# Fitting a Minibinder to a DUF4878 Protein, Residue by Residue

Our target is a DUF4878 domain-containing protein from a Poribacteria bacterium: MKPRYLLLSILLILACSNRNTPQAVCEDFIYNYYQRADQTAALQLSHALAAEKLTDEIARVSEVRTPGQQVDEMPKIEYELIGKEEESTHVLFNYKLTIEIRGATTHTRKVVIQTEQIDGRWKVVNFDEY

Our starting design is a 94-residue minibinder: GVEEIIEEIEELLKEVVETGDKEIEKELIETILEALDIALSLSEEQKEKLMDAMEMAIPFVMGQPLIIVRTFDLSDEKDVEYLKRQARKALRRQ

Structure prediction before any mutation:
């Protein structure tokens, strides 16, 4: 009677996409670090120099953050992949970020994100804005 | 000059972090607003020094997130006016 449910189940298994790829990790990093401003979630995706940078930033933020301060709105950040370099041990991605804050000028930034596979998992090992 | 304003921002920020004093926080926001009033007329070096000092203090003005502070350009009139509006809003919350 319901072969559609079987097909939907198969599609759901396939649509549980493999987030353990270099590009998926970069997209999740951009989402958490830039779009959500969630350094702790971004740190979970990170290793090596990237993790050191985020740990330092989290410590600095905790020194100056005033809990409960009102926020009018979060910035709207779009990203576009503009380059990819695959090497034997790492994959390097270049993105263009468009940062929109209502009432302020829209800005673009370029970010380079380097990923490596650590113990079977892809991690962000460095990131820089230029 | 602007160097004195920068030193005052840094000093007030340290005191706010240590004490949580609302009057000192108000003074910090007022000093930031004073700096923003002259920001467009500053040299590039002075703008950079001012932004470095304000980067640590702007979360008190805007309430978050620190990551977007690095986006603002003190040579951009819309950005300066946006920051001034946020500082004035923060003073009204006092």
């Amino acid at each position: 009677m319901k072969p559609r449910y079987l097909l939907l189940s198969i599609l759901l298994i396939l649509a549980c996409s493999n987030r353990n790829t270099p590009q998926a990790v970069c997209e999740d990093f951009i989402y958490n670090y830039y779009q959500r401003a969630d350094q702790t979630a971004a740190l979970q995706l990170s290793h090596a120099l990237a993790a050191e940078k985020l740990t330092d930033e989290i410590a600095r933020v905790s020194e100056v953050r005033t809990p409960g301060q009102q926020v009018d709105e979060m910035p709207k950040i779009e990203y576009e992949l503009i380059g990819k370099e695959e090497e034997s041990t790492h994959v390097l991605f270049n993105y263009k970020l468009t940062i929109e804050i209502r009432g302020a000028t829209t800005h673009t930034r370029k970010v380079v994100i380097q990923t490596e596979q650590i113990d079977g998992r892809w991690k962000v090992v460095n990131f820089d804005e230029y | 000059g602007v160097e004195e304003i920068i030193e005052e921002i840094e000093e007030l920020l340290k005191e706010v972090v240590e004490t949580g004093d609302k009057e000192i926080e108000k003074e910090l926001i007022e000093t930031i607003l004073e700096a923003l009033d002259i920001a467009l007329s500053l040299s590039e070096e002075q703008k950079e020094k001012l932004m470095d000092a304000m980067e640590m203090a702007i979360p008190f003005v805007m309430g978050q997130p620190l990551i977007i502070v690095r986006t603002f350009d003190l040579s951009d009139e819309k950005d300066v006016e946006y920051l001034k509006r946020q500082a004035r809003k923060a003073l009204r919350r006092q």

Let's look at the site. The target offers a helical stretch bearing E57, R60, V61 and V64, followed by a loop from R65 to P75. Nearby are its Y33, Y34 and A37, and a strand-loop-strand segment from I99 to R109.

Nothing here is measured: the structures are predictions, and every binding outcome is inferred from them. Each design makes one replacement in the best binder so far, which we'll call the incumbent.

## 1. T71→S

Under T71→S, the predicted interface becomes neither stronger nor weaker. In binder helix 4, threonine rests against target I99 and H107. Serine, a methyl group smaller, loses I99 but adds a backbone hydrogen bond to H107, perhaps an even trade. We keep threonine.

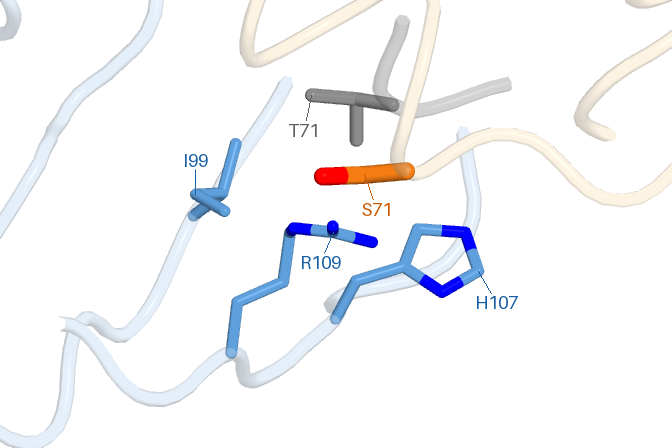
Here is T71→S, old side chain gray and new orange, with target I99, H107 and R109 in blue. These views use one predicted model apiece and draw its polar contacts as dashes; the description keeps to bonds found in a majority of the models.

## 2. R93→V

As a variant of the incumbent, R93→V is modelled as an equally effective binder. This helix 5 arginine only grazes target Q70, so there seems little to lose. Valine finds no lasting partner, although binder M56 now meets target R60. Arginine stays.

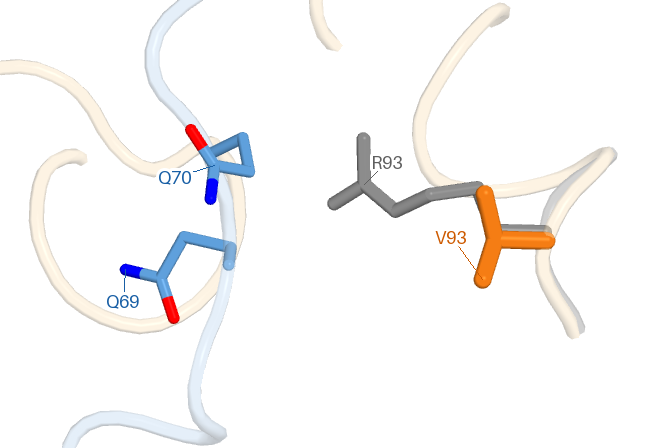
R93→V appears with target Q69 and Q70.

## 3. K78→D

K78→D, compared with the incumbent, is predicted to reduce affinity. Lysine, in helix 5, lies against target A104. With aspartate the binder cannot be placed reliably, so we have no new contacts to explain the decline. We keep lysine.

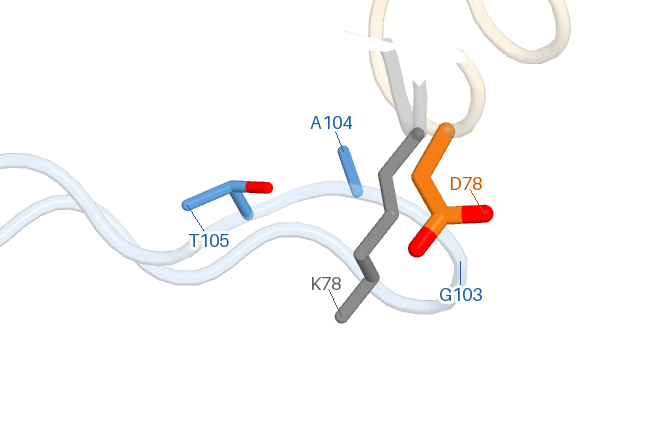
K78→D is shown with target G103, A104 and T105.

## 4. R85→Y

After R85→Y, we expect the binder to hold on about as tightly as before. Arginine brushes target G103 from helix 5, while tyrosine makes no consistent contact. Binder V17, M56 and F60 gain packing elsewhere, without evident benefit. The incumbent stands.

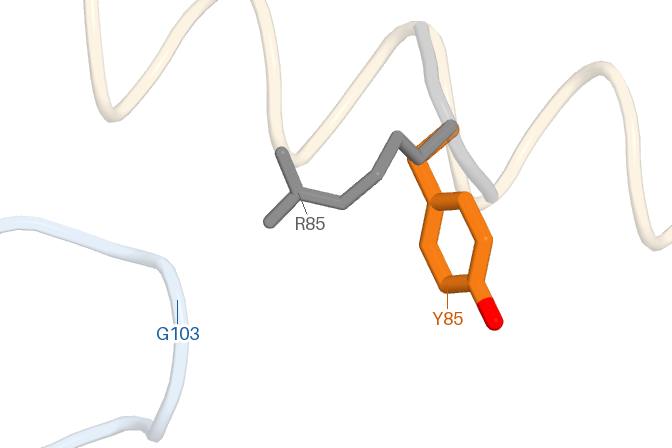
We see R85→Y with target G103.

## 5. F60→R

The F60→R variant's computed affinity is far higher than the incumbent's. Phenylalanine, in helix 3, simply leans on target V64. Arginine keeps that packing and hydrogen-bonds to the target's V64 backbone and T66, while binder residues 59 and 60 make backbone hydrogen bonds with target Q69. Binder V17 and M56 gain packing too.

Arginine probably suits this spot because its long stem covers the valine while its polar tip reaches the loop. This becomes our incumbent.

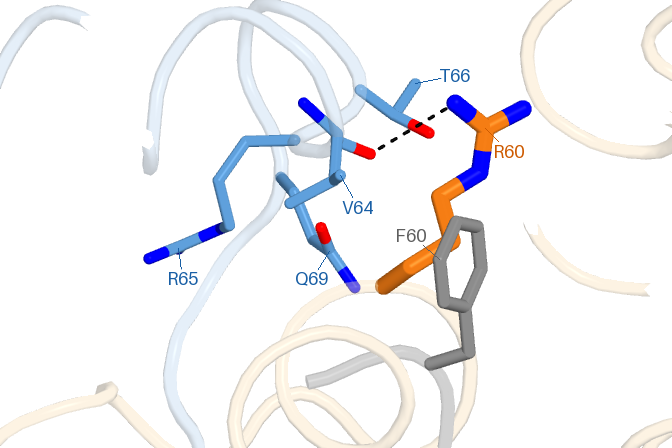
F60→R appears with target V64, R65, T66 and Q69.

## 6. R60→W

We change the binder by R60→W, and the predicted outcome is a steep decline. Tryptophan lies against target V64 and R65, but the hydrogen bonds at this position disappear, as does binder R70's salt bridge with target E57. Like phenylalanine, it apparently supplies bulk where polar reach matters. Arginine stays.

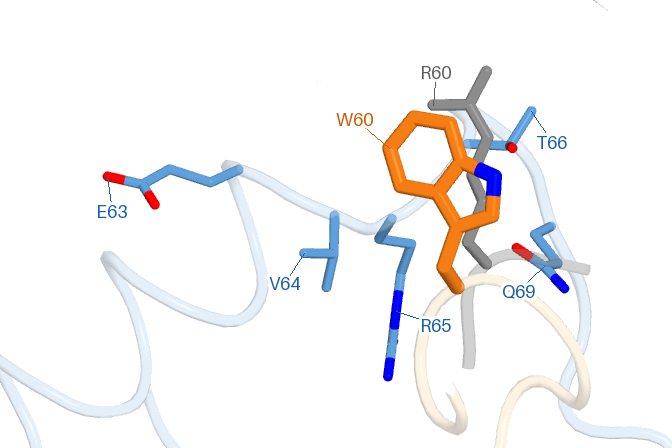
Binder R60→W is drawn with target E63 through T66 and Q69.

## 7. D73→N

Under D73→N, the modelled interface keeps about the same strength. Either residue only skims target H107 from a binder loop, so the charge here seems unimportant. We retain aspartate.

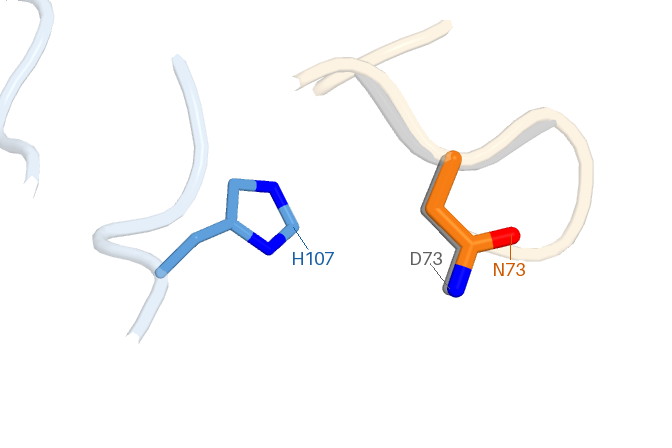
D73→N is shown with target H107.

## 8. P65→R

P65→R gives a binder predicted to be as effective as the incumbent. This loop residue still touches target A37 and V71, and gains a hydrogen bond to the target's R36 backbone. Binder I67, however, loses target Y34, which may cancel the gain. Proline stays.

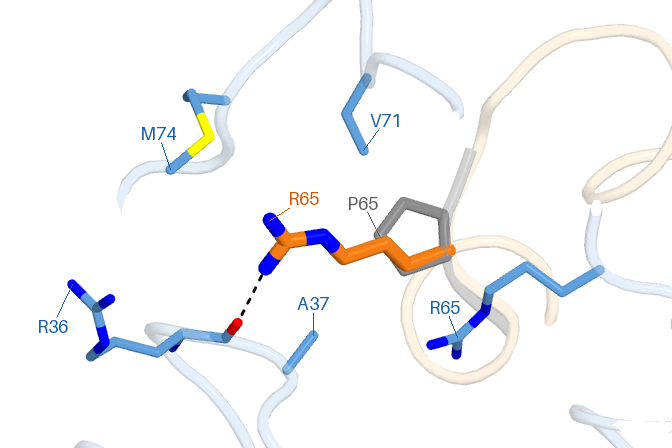
Binder P65→R appears with target R36, A37, R65, V71 and M74.

## 9. D79→A

D79→A is predicted to reduce affinity. From helix 5, aspartate hydrogen-bonds to the target's T105 backbone and H107. Alanine still touches H107 but makes neither bond, and binder D76 loses its own bond to target T105. New packing elsewhere apparently cannot compensate, so we keep aspartate.

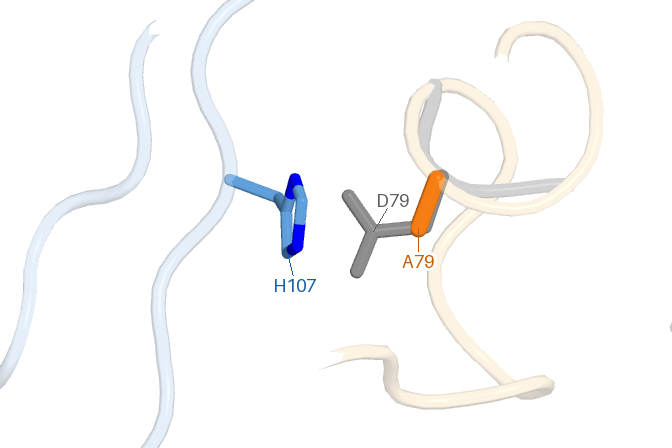
D79→A is shown with target H107, the old binder overlaid on the new pose.

## 10. K78→L

After K78→L, the binder's computed hold is about as tight as the incumbent's. Lysine touches target G103 and A104; leucine keeps only A104, and binder R60 loses its bond to target T66. Since leucine is tolerated, aspartate's earlier decline probably reflects more than losing positive charge. Lysine stays.

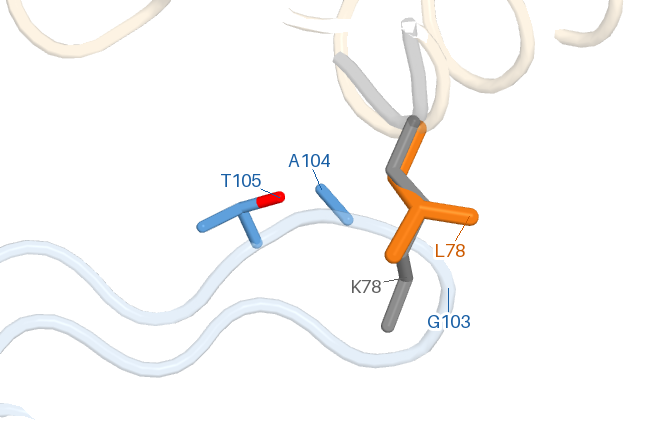
We see K78→L with target G103, A104 and T105.

## 11. M56→L

The M56→L variant's predicted affinity is about the same. From helix 3, methionine covers target R60 and V64, and leucine adds V61. These similarly sized hydrophobic side chains seem to do the same job. We keep methionine.

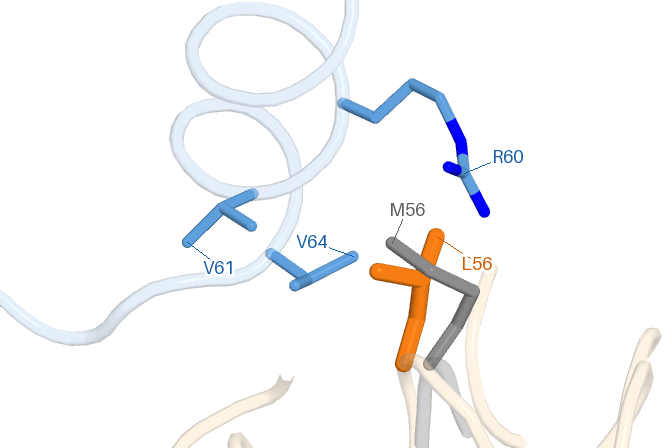
M56→L appears with target R60, V61 and V64.

## 12. Q64→L

Next comes Q64→L, and the computed outcome is an improvement. In the binder loop after helix 3, glutamine grazes target E73, and leucine merely grazes target R65. A backbone hydrogen bond to target R109 passes from binder R70 to T71. These contacts don't really explain the gain. Leucine joins the incumbent.

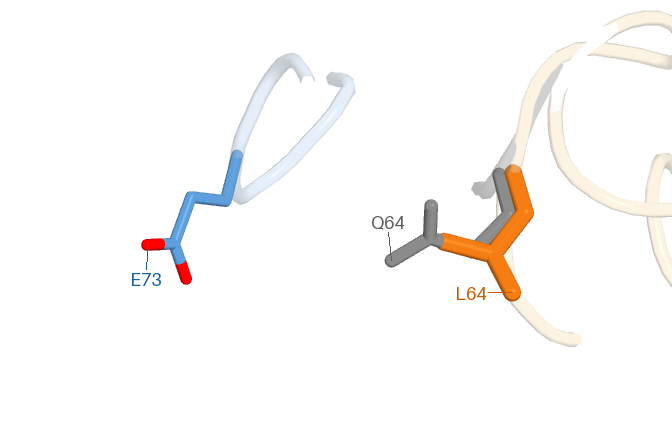
Binder Q64→L is drawn with target E73.

## 13. D79→N

Under D79→N, the predicted interface becomes far weaker. Asparagine keeps the bond to target H107 but loses the T105 backbone. The binder shifts, making some new contacts while its V17, E55 and M56 lose partners on the target helix.

Alanine gave up that same backbone bond, which suggests the site needs a carboxylate, with both oxygens able to accept hydrogen bonds. Aspartate stays.

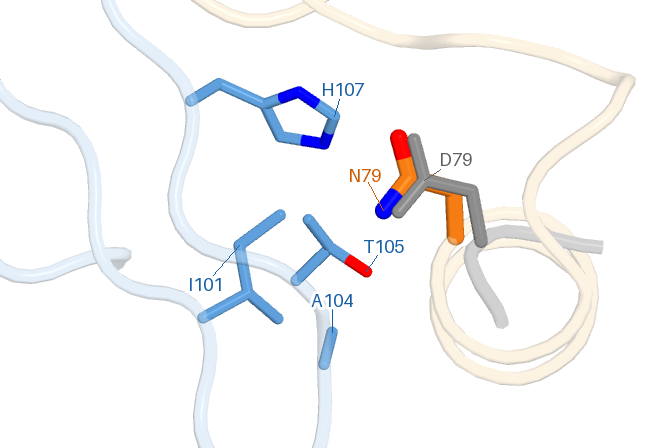
D79→N appears with target I101, A104, T105 and H107.

## 14. P59→A

As a variant of the incumbent, P59→A is expected to bind equally well. Proline, in helix 3, has a backbone hydrogen bond with target Q69; alanine only brushes target R65 and Q69. Binder V17 picks up target E63, possibly offsetting that loss. The incumbent stands.

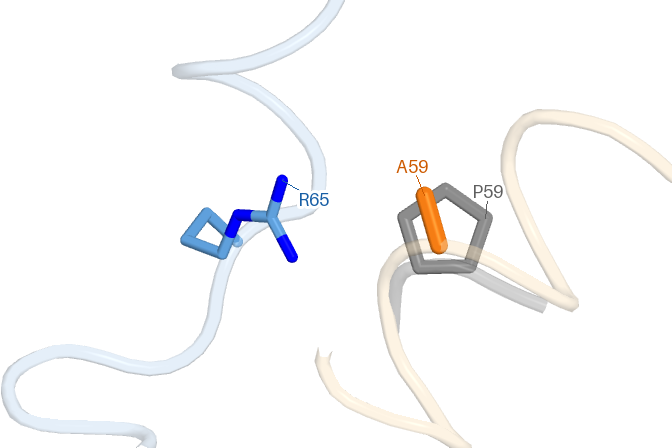
P59→A is shown with target R65.

## 15. M56→Y

M56→Y is predicted to lower affinity. Methionine now spans target R60, V61 and V64. Tyrosine loses V64, and binder E55 loses its salt bridge with target R60. Although binder R70 escapes that arginine's like charge, the rigid ring seems to fit less well than methionine or leucine. We keep methionine.

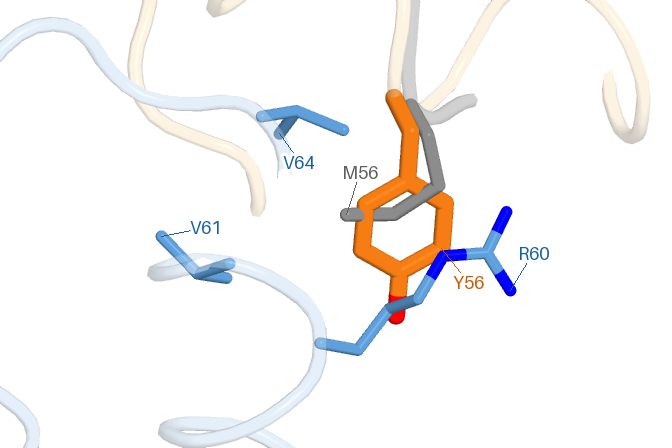
We see M56→Y with target R60, V61 and V64.

## 16. I67→V

After I67→V, the modelled binder holds on about as tightly as the incumbent. Isoleucine, in helix 4, meets target Y33 and Y34, while valine meets Y34 and A37. One hydrophobic contact appears to substitute for another. Isoleucine stays.

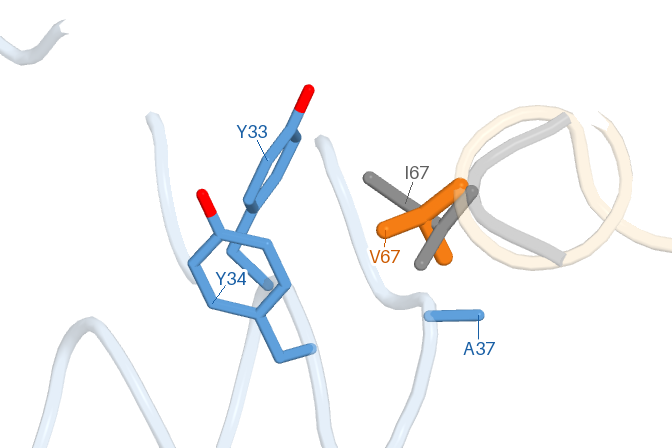
I67→V appears with target Y33, Y34 and A37.

## 17. P59→Q

The P59→Q variant's computed affinity roughly matches the incumbent's. Glutamine gives up the backbone bond with target Q69 and settles against target V61, but binder M56 loses that same valine. Packing may simply be redistributed, and the incumbent is unchanged.

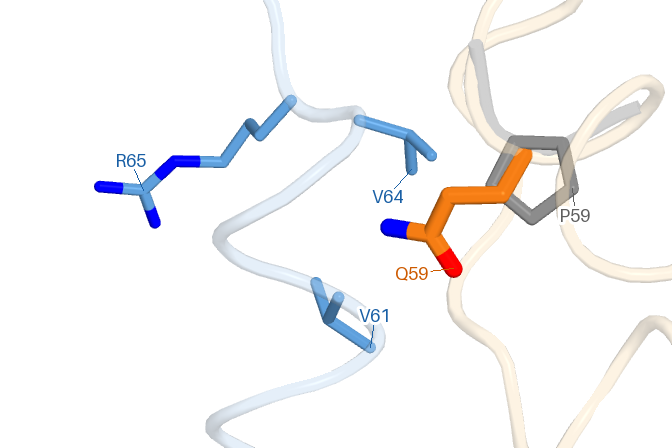
P59→Q is drawn with target V61, V64 and R65.

## 18. G63→Q

We make the replacement G63→Q, and the prediction is essentially no change in binding. This loop glycine lightly touches target R65 and Q69 through V71. Glutamine rests on target D72, and their backbones hydrogen-bond. Why the added contacts bring no benefit is unclear. We keep glycine.

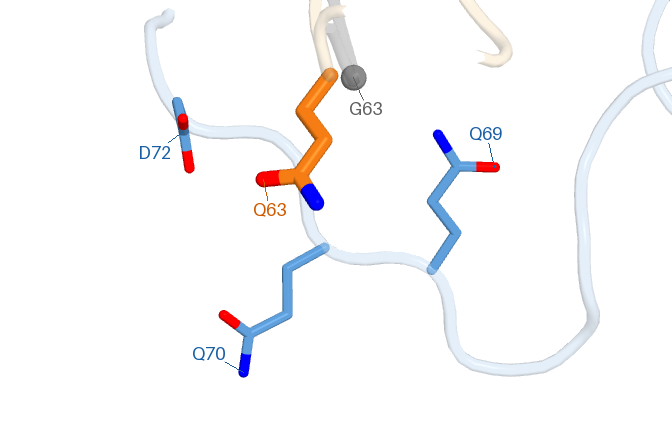
G63→Q is shown with target Q69, Q70 and D72.

## 19. P59→I

Under P59→I, the predicted interface becomes stronger. Isoleucine trades the backbone bond with target Q69 for packing across target V61, V64 and R65, and binder G63 and L64 gain backbone hydrogen bonds with that R65.

Alanine and glutamine also removed proline, without benefit, so the gain likely comes from how this branched hydrophobic side chain fits the patch. We carry it forward.

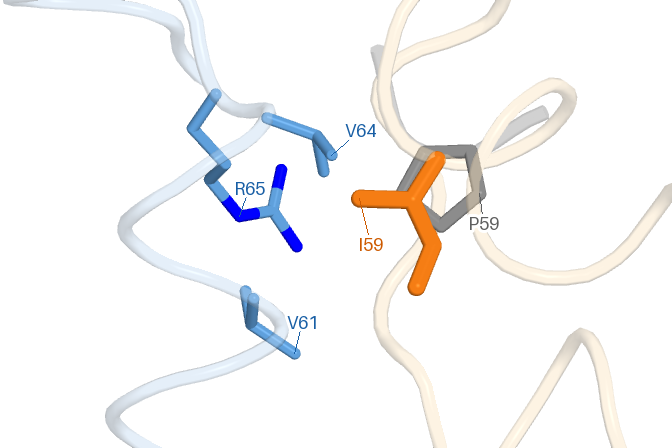
P59→I appears with target V61, V64 and R65.

## What this target wants

The best design combines F60→R, Q64→L and P59→I, and is predicted to bind far better than the start: GVEEIIEEIEELLKEVVETGDKEIEKELIETILEALDIALSLSEEQKEKLMDAMEMAIIRVMGLPLIIVRTFDLSDEKDVEYLKRQARKALRRQ

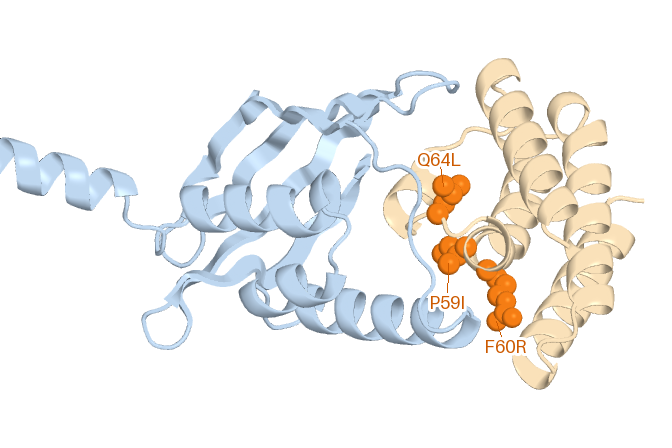
The whole final complex shows the target in pale blue, the binder in pale orange, and side chains differing from the start as orange spheres.

So what do the predictions favor? First, aliphatic side chains over target V61 and V64: isoleucine at binder position 59, and methionine or leucine at 56. Where that helix gives way to loop, they strongly favor arginine at binder position 60, which both packs and hydrogen-bonds. They also prefer leucine at binder position 64, for unclear reasons.

Second, they favor aspartate at binder position 79, bonded to the target's T105 backbone and H107. Even the similarly shaped asparagine is a poor substitute.

Across the rest of the modelled interface, binder I67 covers target Y33 and Y34, while binder I68, T71, F72 and Y82 gather around target I101. Salt bridges join binder E55 to target R60, binder R70 to target E57, and binder K89 and R93 to target D72. Most of these positions go unvaried, so their individual worth is uncertain.

Finally, the predictions argue against the aromatic rings tried at binder positions 56 and 60, aspartate at 78, and losing the carboxylate at 79. They also suggest judging each replacement across the whole interface, because a contact gained in one place often comes with one lost in another.